Researcher: The target is a CopG family transcriptional regulator from Pseudonocardiaceae: METGAEIQREVLAEVEGRRDHRRIRAMLERWQEQGVPAERLVDELTDLMLDLRAQNRADDEDAVAEVLDLLTGW

The starting binder is a nanobody: AVQLQASGGGFVQPGGSLRLSCAASGFTFDLYLMGWFRQAPGKEREFVSYIGLSGSETYYEDSVKGRFTISRDNSKNTVYLQMNSLRAEDTATYYCAARSVYNPDRDNYDYWGQGTQVTVSS

Backbone model:
Amino acid sequence: METGAEIQREVLAEVEGRRDHRRIRAMLERWQEQGVPAERLVDELTDLMLDLRAQNRADDEDAVAEVLDLLTGW
Amino acid sequence: AVQLQASGGGFVQPGGSLRLSCAASGFTFDLYLMGWFRQAPGKEREFVSYIGLSGSETYYEDSVKGRFTISRDNSKNTVYLQMNSLRAEDTATYYCAARSVYNPDRDNYDYWGQGTQVTVSS
């Protein structure tokens, strides 16, 4: 899906970069304001985590888990 | 079948410590947020603590903050609750619970353990 690939690419770019929580939160809020369903964001981030796990990129996988925690958290 | 097996409860004097464990099976543990809840007789179940997927995101109910510490070990499919400086009002059955990343309900988790009794009395 075009939107799903964009979501994963943007999250991955932040994870590989500075992992700035304010930028990541703004990115998530922007997608939600555009009407992207929360469950869609969860699907894409979960898929990204599993892809990173398959590549043995444990640190990057953990960083995506933190993004998921910001989305689904308390 | 999903199972959440809580253990580590017991009798303790005020000021004492206990460590609860919750062993999970039957689901992909590292895709679930984990929480501890408690219920004293005649009272409604209340939130105690929550831990996110990464283990770095934690939250505590105000009355336990600074005394209780939640942690998880994804390699053992286990969540823990270290309870220090225990008080009589901490007496309750403690339940661990698992919440899927798809479930936004902070009070109605997807899976619940059967609980472990904690009794704090002088």

Where do they meet?

Modeller: The site is mostly helical. It includes the target's Val42, Thr46 and Arg53, an acidic stretch from Glu61 to Asp69, and the tail ending in Gly73 and Trp74. All three nanobody CDR loops take part, along with framework Phe47. Numbering is sequential along each chain. Every structure and binding effect here is a computer prediction, with nothing measured.

Researcher: With the starting design as the reference, what does D30S do?

Modeller: The modelled interaction gets weaker. In CDR1, Asp30 forms a salt bridge with target Arg53, though it also lies near the like-charged target Glu61. Serine gives up the charge, which may matter, but the variant cannot be placed reliably enough to describe its contacts.

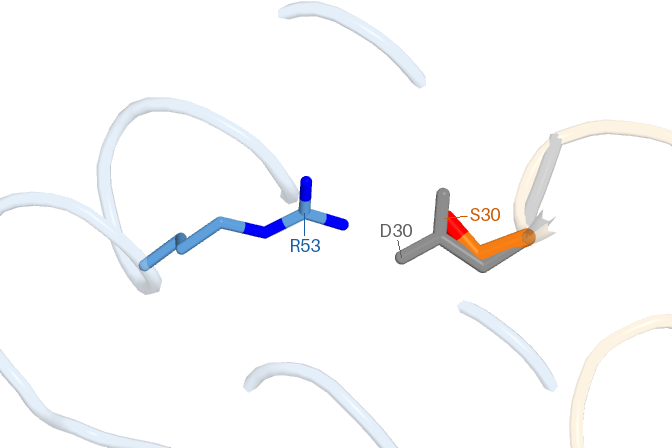
D30S overlaid on the earlier design's pose, with the old side chain gray, the new one orange and target Arg53 blue. Throughout, dashed lines are the polar contacts of just the one model drawn; the text follows the consensus of the predictions, so the two can differ.

Researcher: What about G52N, in CDR2?

Modeller: It weakens the predicted interaction. Gly52 only grazes target Asp69, and the asparagine variant has no dependable binding geometry. Glycine may be needed for its small size or backbone freedom, but the contacts do not settle that.

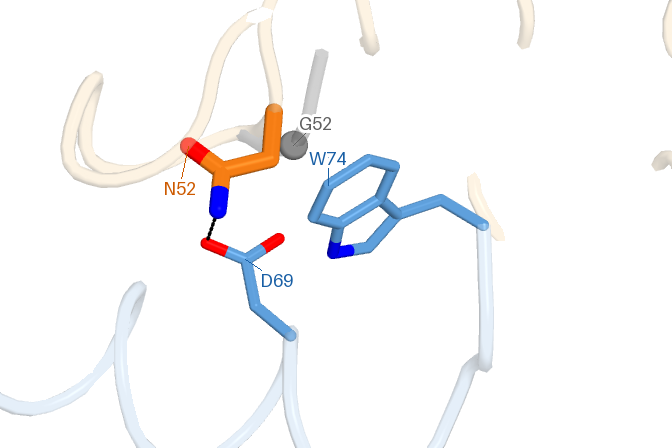
G52N beside target Asp69 and Trp74.

Researcher: How does L33F fare in CDR1?

Modeller: The modelled interaction gets much stronger, and this becomes the reference. Leu33 scarcely reaches target Asp69 and Thr72, whereas phenylalanine rests against Thr72 and Gly73, where a flat ring could suit the exposed backbone. Binder Leu31 and Leu53 also gain packing with target Met49 and Ala65, respectively, although binder Ser54 loses its hydrogen bonds to Asp69.

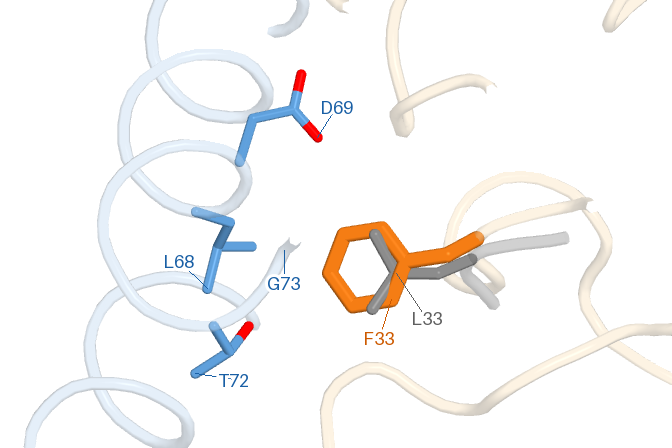
L33F with target Leu68, Asp69, Thr72 and Gly73.

Researcher: And S56R, in CDR2?

Modeller: Predicted binding strengthens, so the change joins L33F in the reference. Ser56 makes only glancing contact with target Glu66 and Asp69. The long, positive arginine forms salt bridges with target Asp62 and Glu66, which apparently outweigh its closeness to target Arg19. Binder Ser54 also regains its hydrogen bonds to Asp69.

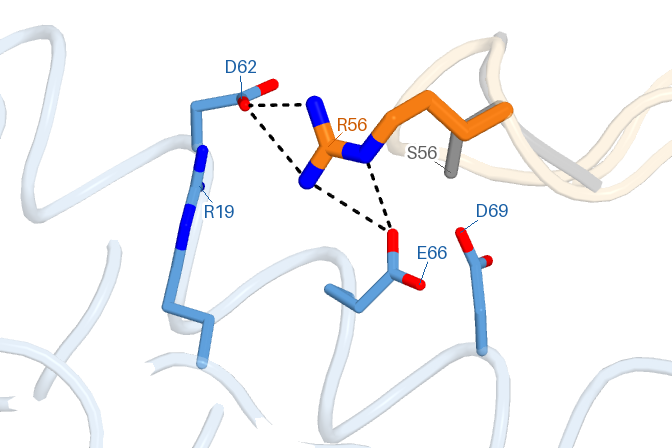
S56R among target Arg19, Asp62, Glu66 and Asp69.

Researcher: What happens with F33N?

Modeller: The modelled interaction stays about the same, and the reference keeps Phe33. The ring lies against target Asp69, Thr72 and Gly73, while asparagine merely brushes the first two. Binder Tyr50 shifts its hydrogen bond from the backbone of target Trp74 to that of Gly73. Ring packing alone may therefore not explain the earlier advantage over leucine.

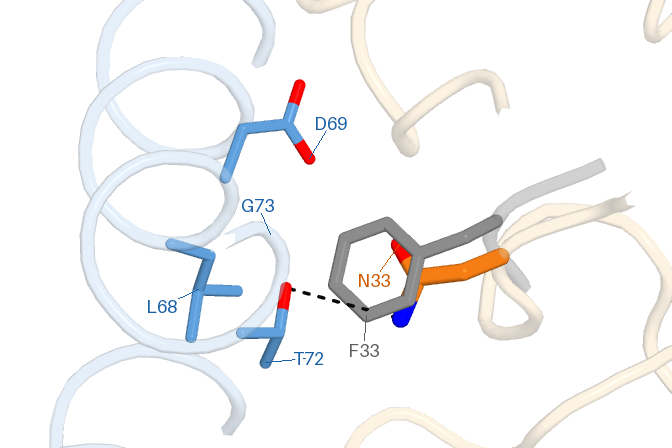
F33N near target Leu68, Asp69, Thr72 and Gly73.

Researcher: What does E57P do to CDR2?

Modeller: This round gives a weaker computed interaction. Glu57 sits against target Asp69, close to the negative charge of target Glu66. Proline keeps the Asp69 contact and removes that repulsion, but binder Ser54 loses its packing with Glu66. Proline's rigid backbone may suit the loop poorly.

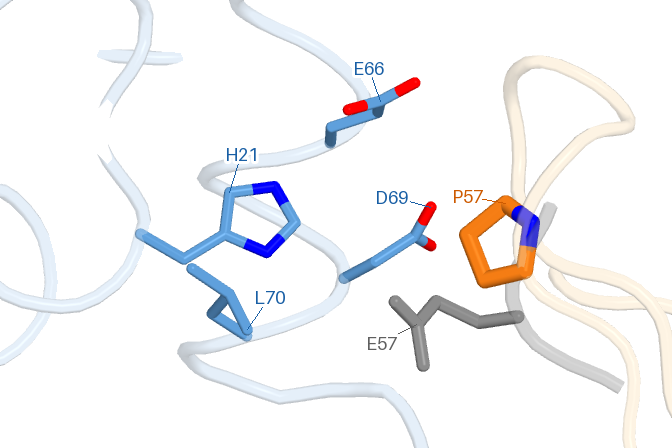
E57P with target His21, Glu66, Asp69 and Leu70.

Researcher: How about R106T, in CDR3?

Modeller: The interaction weakens in the model. Arg106 hydrogen-bonds to the backbone of target Leu71, Gly73 and Trp74, and lies along Thr72 and Trp74. Threonine hardly reaches the tail. It probably lacks the length and the spread of hydrogen-bond donors that let arginine hold this stretch.

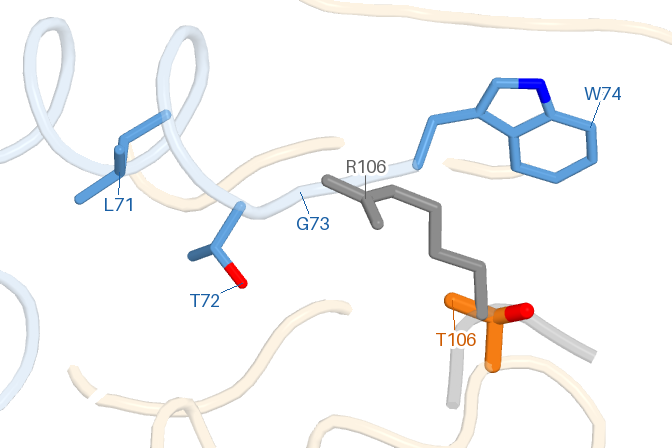
R106T beside target Leu71, Thr72, Gly73 and Trp74.

Researcher: What does D30S do in the current reference?

Modeller: Predicted binding is essentially unchanged, and Asp30 stays. Serine replaces the salt bridge to target Arg53 with a hydrogen bond and removes the like charge near target Glu61, effects that may cancel. The same change was unfavorable in the starting design, so its effect seems to depend on the rest of the binder.

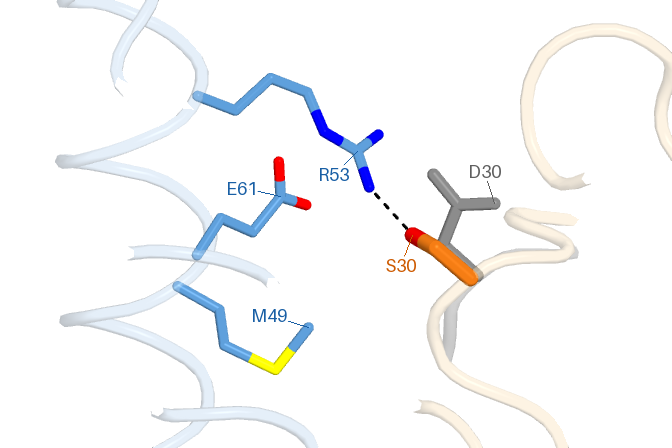
D30S with target Met49, Arg53 and Glu61.

Researcher: And Y59W, in CDR2?

Modeller: The modelled interaction gets much weaker. Tyr59 leans on target Trp74, and tryptophan touches Gly73 as well. However, binder Tyr50 loses its hydrogen bond to the Trp74 backbone, while binder Leu31 and Leu53 lose packing with target Met49 and Ala65. The larger ring may push the surrounding interface out of register.

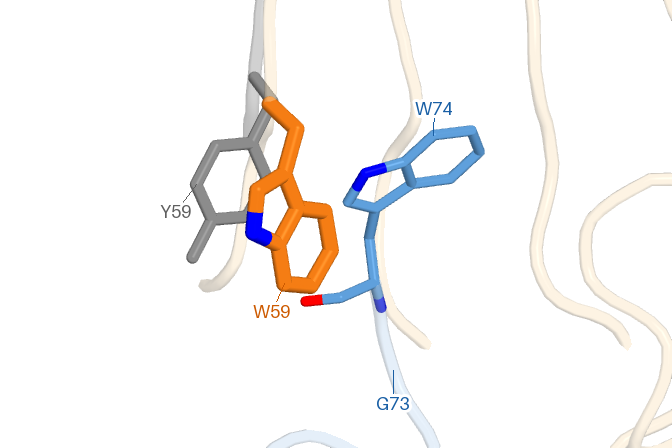
Y59W next to target Gly73 and Trp74.

Researcher: What comes of R56W?

Modeller: A weaker predicted interaction. Tryptophan lies against target Glu66 but cannot form arginine's salt bridges to Asp62 and Glu66, and binder Ser54 loses its hydrogen bonds to target Asp69. Bulk appears to be a poor substitute for positive charge on this acidic surface.

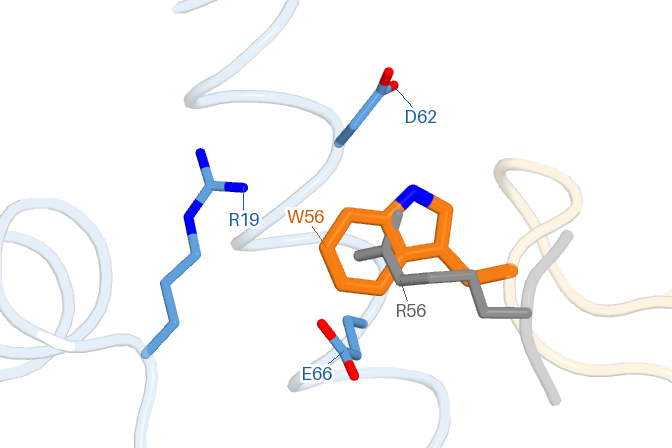
R56W among target Arg19, Asp62 and Glu66.

Researcher: How does Y102T turn out in CDR3?

Modeller: Binding is predicted to weaken. Tyr102 covers target Val42 and Thr46, a helical turn apart, whereas threonine only skims Val42 and Asp43. The shorter side chain likely leaves that helix face less buried.

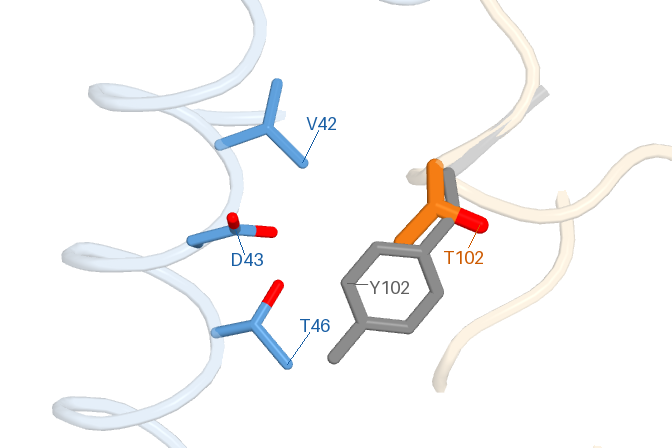
Y102T with target Val42, Asp43 and Thr46.

Researcher: And next door, V101A?

Modeller: The modelled interaction gets weaker here too. Like valine, alanine contacts target Val42, and its backbone gains a hydrogen bond to target Thr72. But binder Arg99 and Arg106 lose hydrogen bonds to the backbone of target Gly73 and Leu71, respectively. Valine's shape may help seat the whole CDR3 loop.

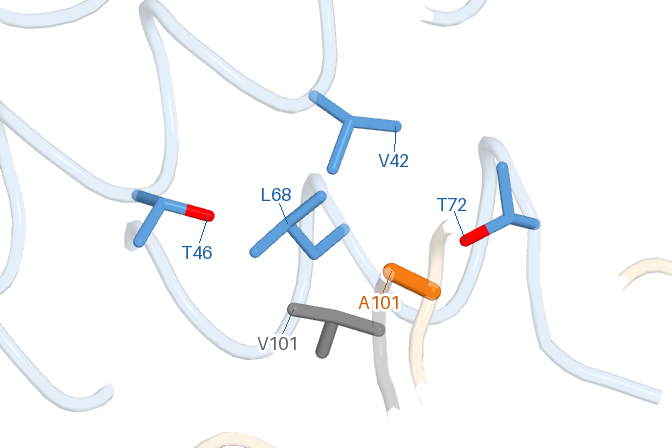
V101A near target Val42, Thr46, Leu68 and Thr72.

Researcher: What about L53R+V101S?

Modeller: Together they make the computed interaction far weaker. In the reference, CDR2's Leu53 nestles against target Ala65, Leu68 and Asp69, with a backbone hydrogen bond to Asp69, while binder Val101 meets target Val42. The variant's placement is uncertain. Making both nonpolar side chains polar plausibly spoils the packing, but neither change can be blamed alone.

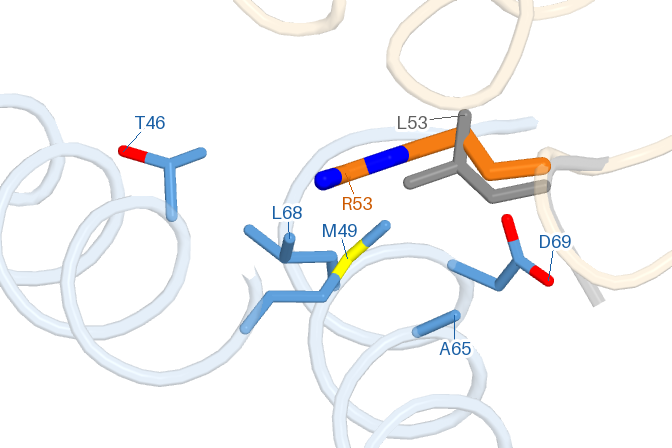
L53R overlaid on the earlier design's pose, with target Thr46, Met49, Ala65, Leu68 and Asp69.

Researcher: What does E57K do?

Modeller: It greatly weakens the modelled interaction. Lysine might seem a better neighbor for target Glu66, yet it forms no salt bridge and trades glutamate's packing against target Asp69 for faint contact with Asp69 and Trp74. Binder Ser54 loses its backbone hydrogen bond to Asp69, and binder Tyr50 its packing with target Gly73. Local fit seems to matter more than charge here.

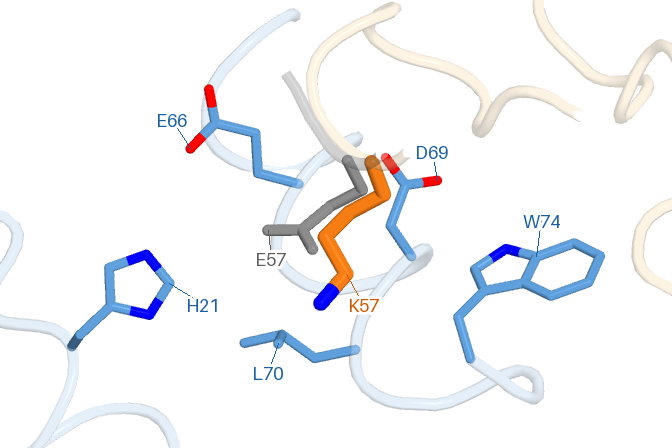
E57K with target His21, Glu66, Asp69, Leu70 and Trp74.

Researcher: What is the effect of V101F?

Modeller: The modelled interaction gets far weaker. Valine fits against target Val42, while the phenylalanine variant has no trustworthy placement from which to read contacts. The ring may be too large for the space between the target's helices. With alanine also unfavorable, this position seems to prefer a side chain of about valine's size.

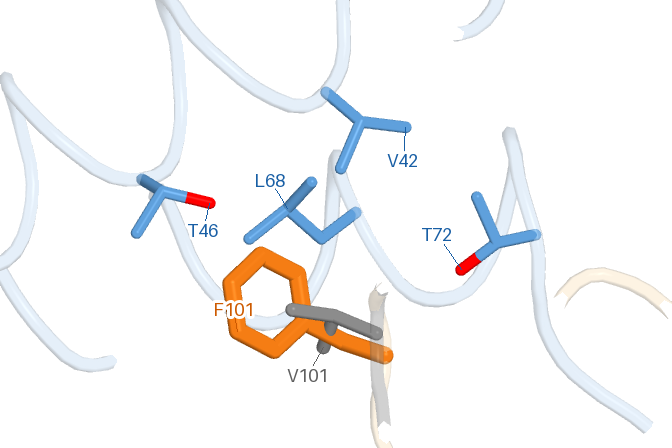
V101F among target Val42, Thr46, Leu68 and Thr72.

Researcher: How does F33N+E57G compare?

Modeller: The predicted interaction is much weaker. Asn33 gives up the ring's packing on target Asp69, Thr72 and Gly73, and Gly57 retains just a trace of glutamate's Asp69 contact. Binder Leu53 also loses packing with target Ala65 and Asp69. Since F33N alone is neutral, the loss points to E57G, by itself or in combination.

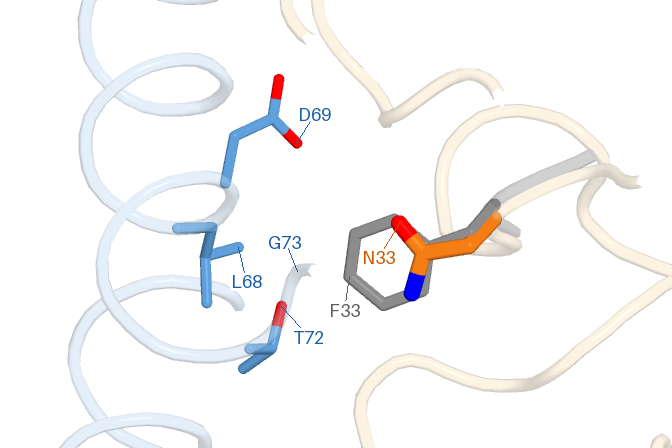
F33N, from the paired change, beside target Leu68, Asp69, Thr72 and Gly73.

Researcher: And D30Y+P104L?

Modeller: The modelled interaction gets stronger, and both changes enter the reference. Tyr30 exchanges aspartate's salt bridge for packing against target Met49, Leu50 and Arg53. In CDR3, Pro104 has no consistent target contact, whereas leucine reaches target Ala38, Glu39 and Thr72. Binder Val101 meanwhile shifts from target Val42 to Leu68. Both new side chains plausibly bury more surface, but their contributions cannot be separated.

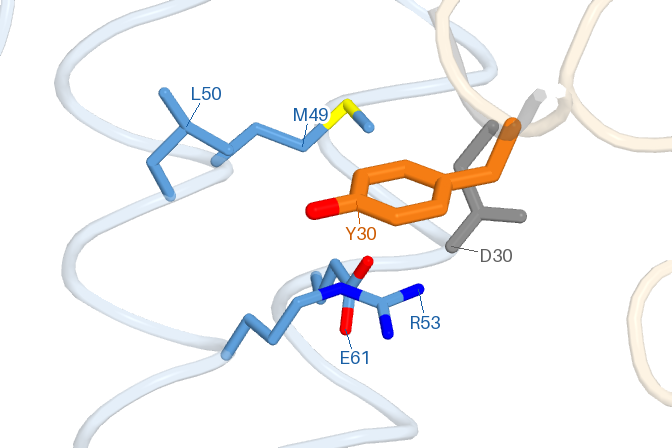
D30Y, from the paired change, with target Met49, Leu50, Arg53 and Glu61.

Researcher: How does Y59V fare against that reference?

Modeller: The computed interaction holds roughly level, and Tyr59 stays. Valine rests on target Trp74 as tyrosine does, although binder Leu53 loses packing with target Asp69 and binder Ser54 a hydrogen bond to target Glu66. An aromatic ring seems unnecessary here, and a smaller side chain is tolerated much better than the larger tryptophan.

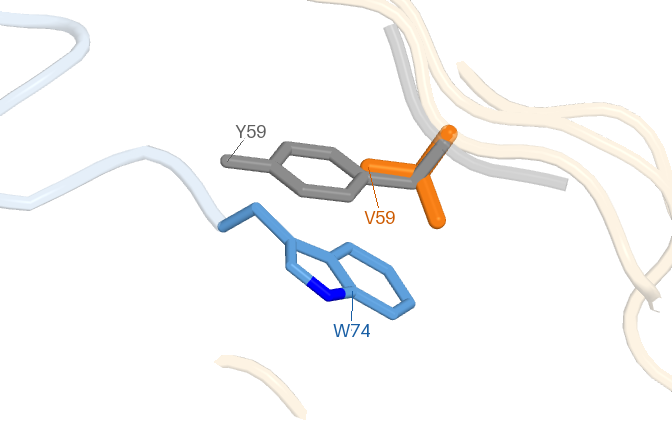
Y59V beside target Trp74.

Researcher: What about R56K?

Modeller: There is little difference in predicted binding, so the reference retains Arg56. Arginine forms salt bridges with both target Asp62 and Glu66, whereas lysine lies along Glu66 and pairs with it alone. Given the results for serine and tryptophan, a positive charge that reaches the acidic patch appears to be what counts.

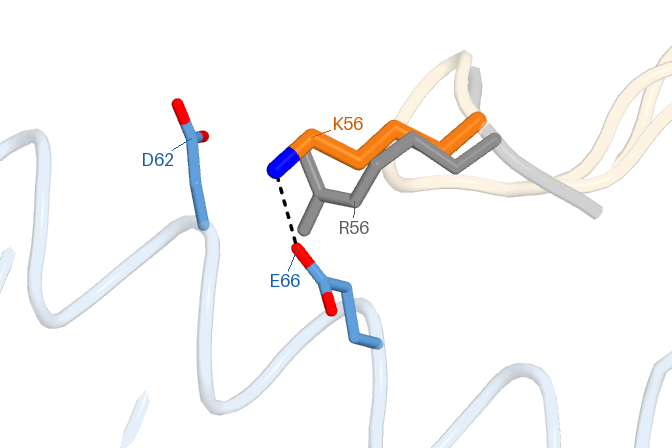
R56K with target Asp62 and Glu66.

Researcher: Which design comes out best overall?

Modeller: The one carrying D30Y+L33F+S56R+P104L. Its modelled interaction is much stronger than the starting design's, with moderate confidence in the predicted interface. Its sequence is: AVQLQASGGGFVQPGGSLRLSCAASGFTFYLYFMGWFRQAPGKEREFVSYIGLSGRETYYEDSVKGRFTISRDNSKNTVYLQMNSLRAEDTATYYCAARSVYNLDRDNYDYWGQGTQVTVSS

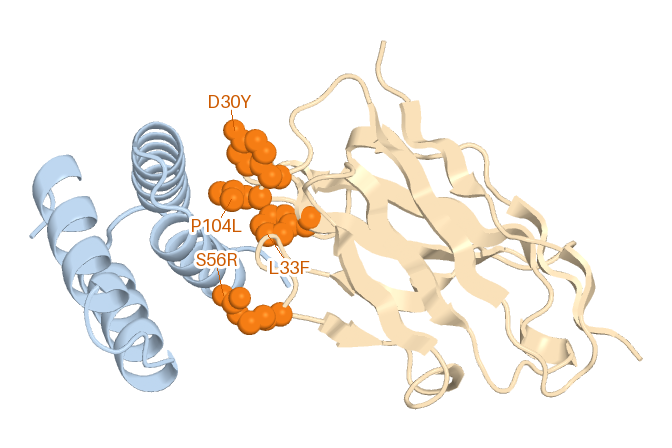
The whole final complex, with the target pale blue, the binder pale orange and the side chains that differ from the start as orange spheres.

Researcher: So what does this target want from a binder?

Modeller: The predictions favor nonpolar packing on its helices, a positive charge at its acidic patch and hydrogen bonds along its tail. On the helices, that means a mid-sized Val101 and a large Tyr102 in the binder, with Leu53 against target Leu68. Binder Tyr30 and Leu104 extend the packing and are supported as a pair. At binder position 56, arginine or lysine suits the acidic surface around target Glu66.

At the tail, the predictions favor binder Arg106, which hydrogen-bonds to the target backbone alongside binder Arg99 and Tyr50. Binder position 33 does much better with phenylalanine than leucine, though asparagine is tolerated, and position 59 accepts tyrosine or valine against target Trp74.

They also favor keeping binder Gly52 and Glu57, the latter despite its acidic neighbors. The changes to avoid in the binder are tryptophan at 56 or 59, proline or lysine at 57, a much smaller or larger side chain at 101, shortening 102 or 106 to threonine, and the pairs L53R+V101S and F33N+E57G.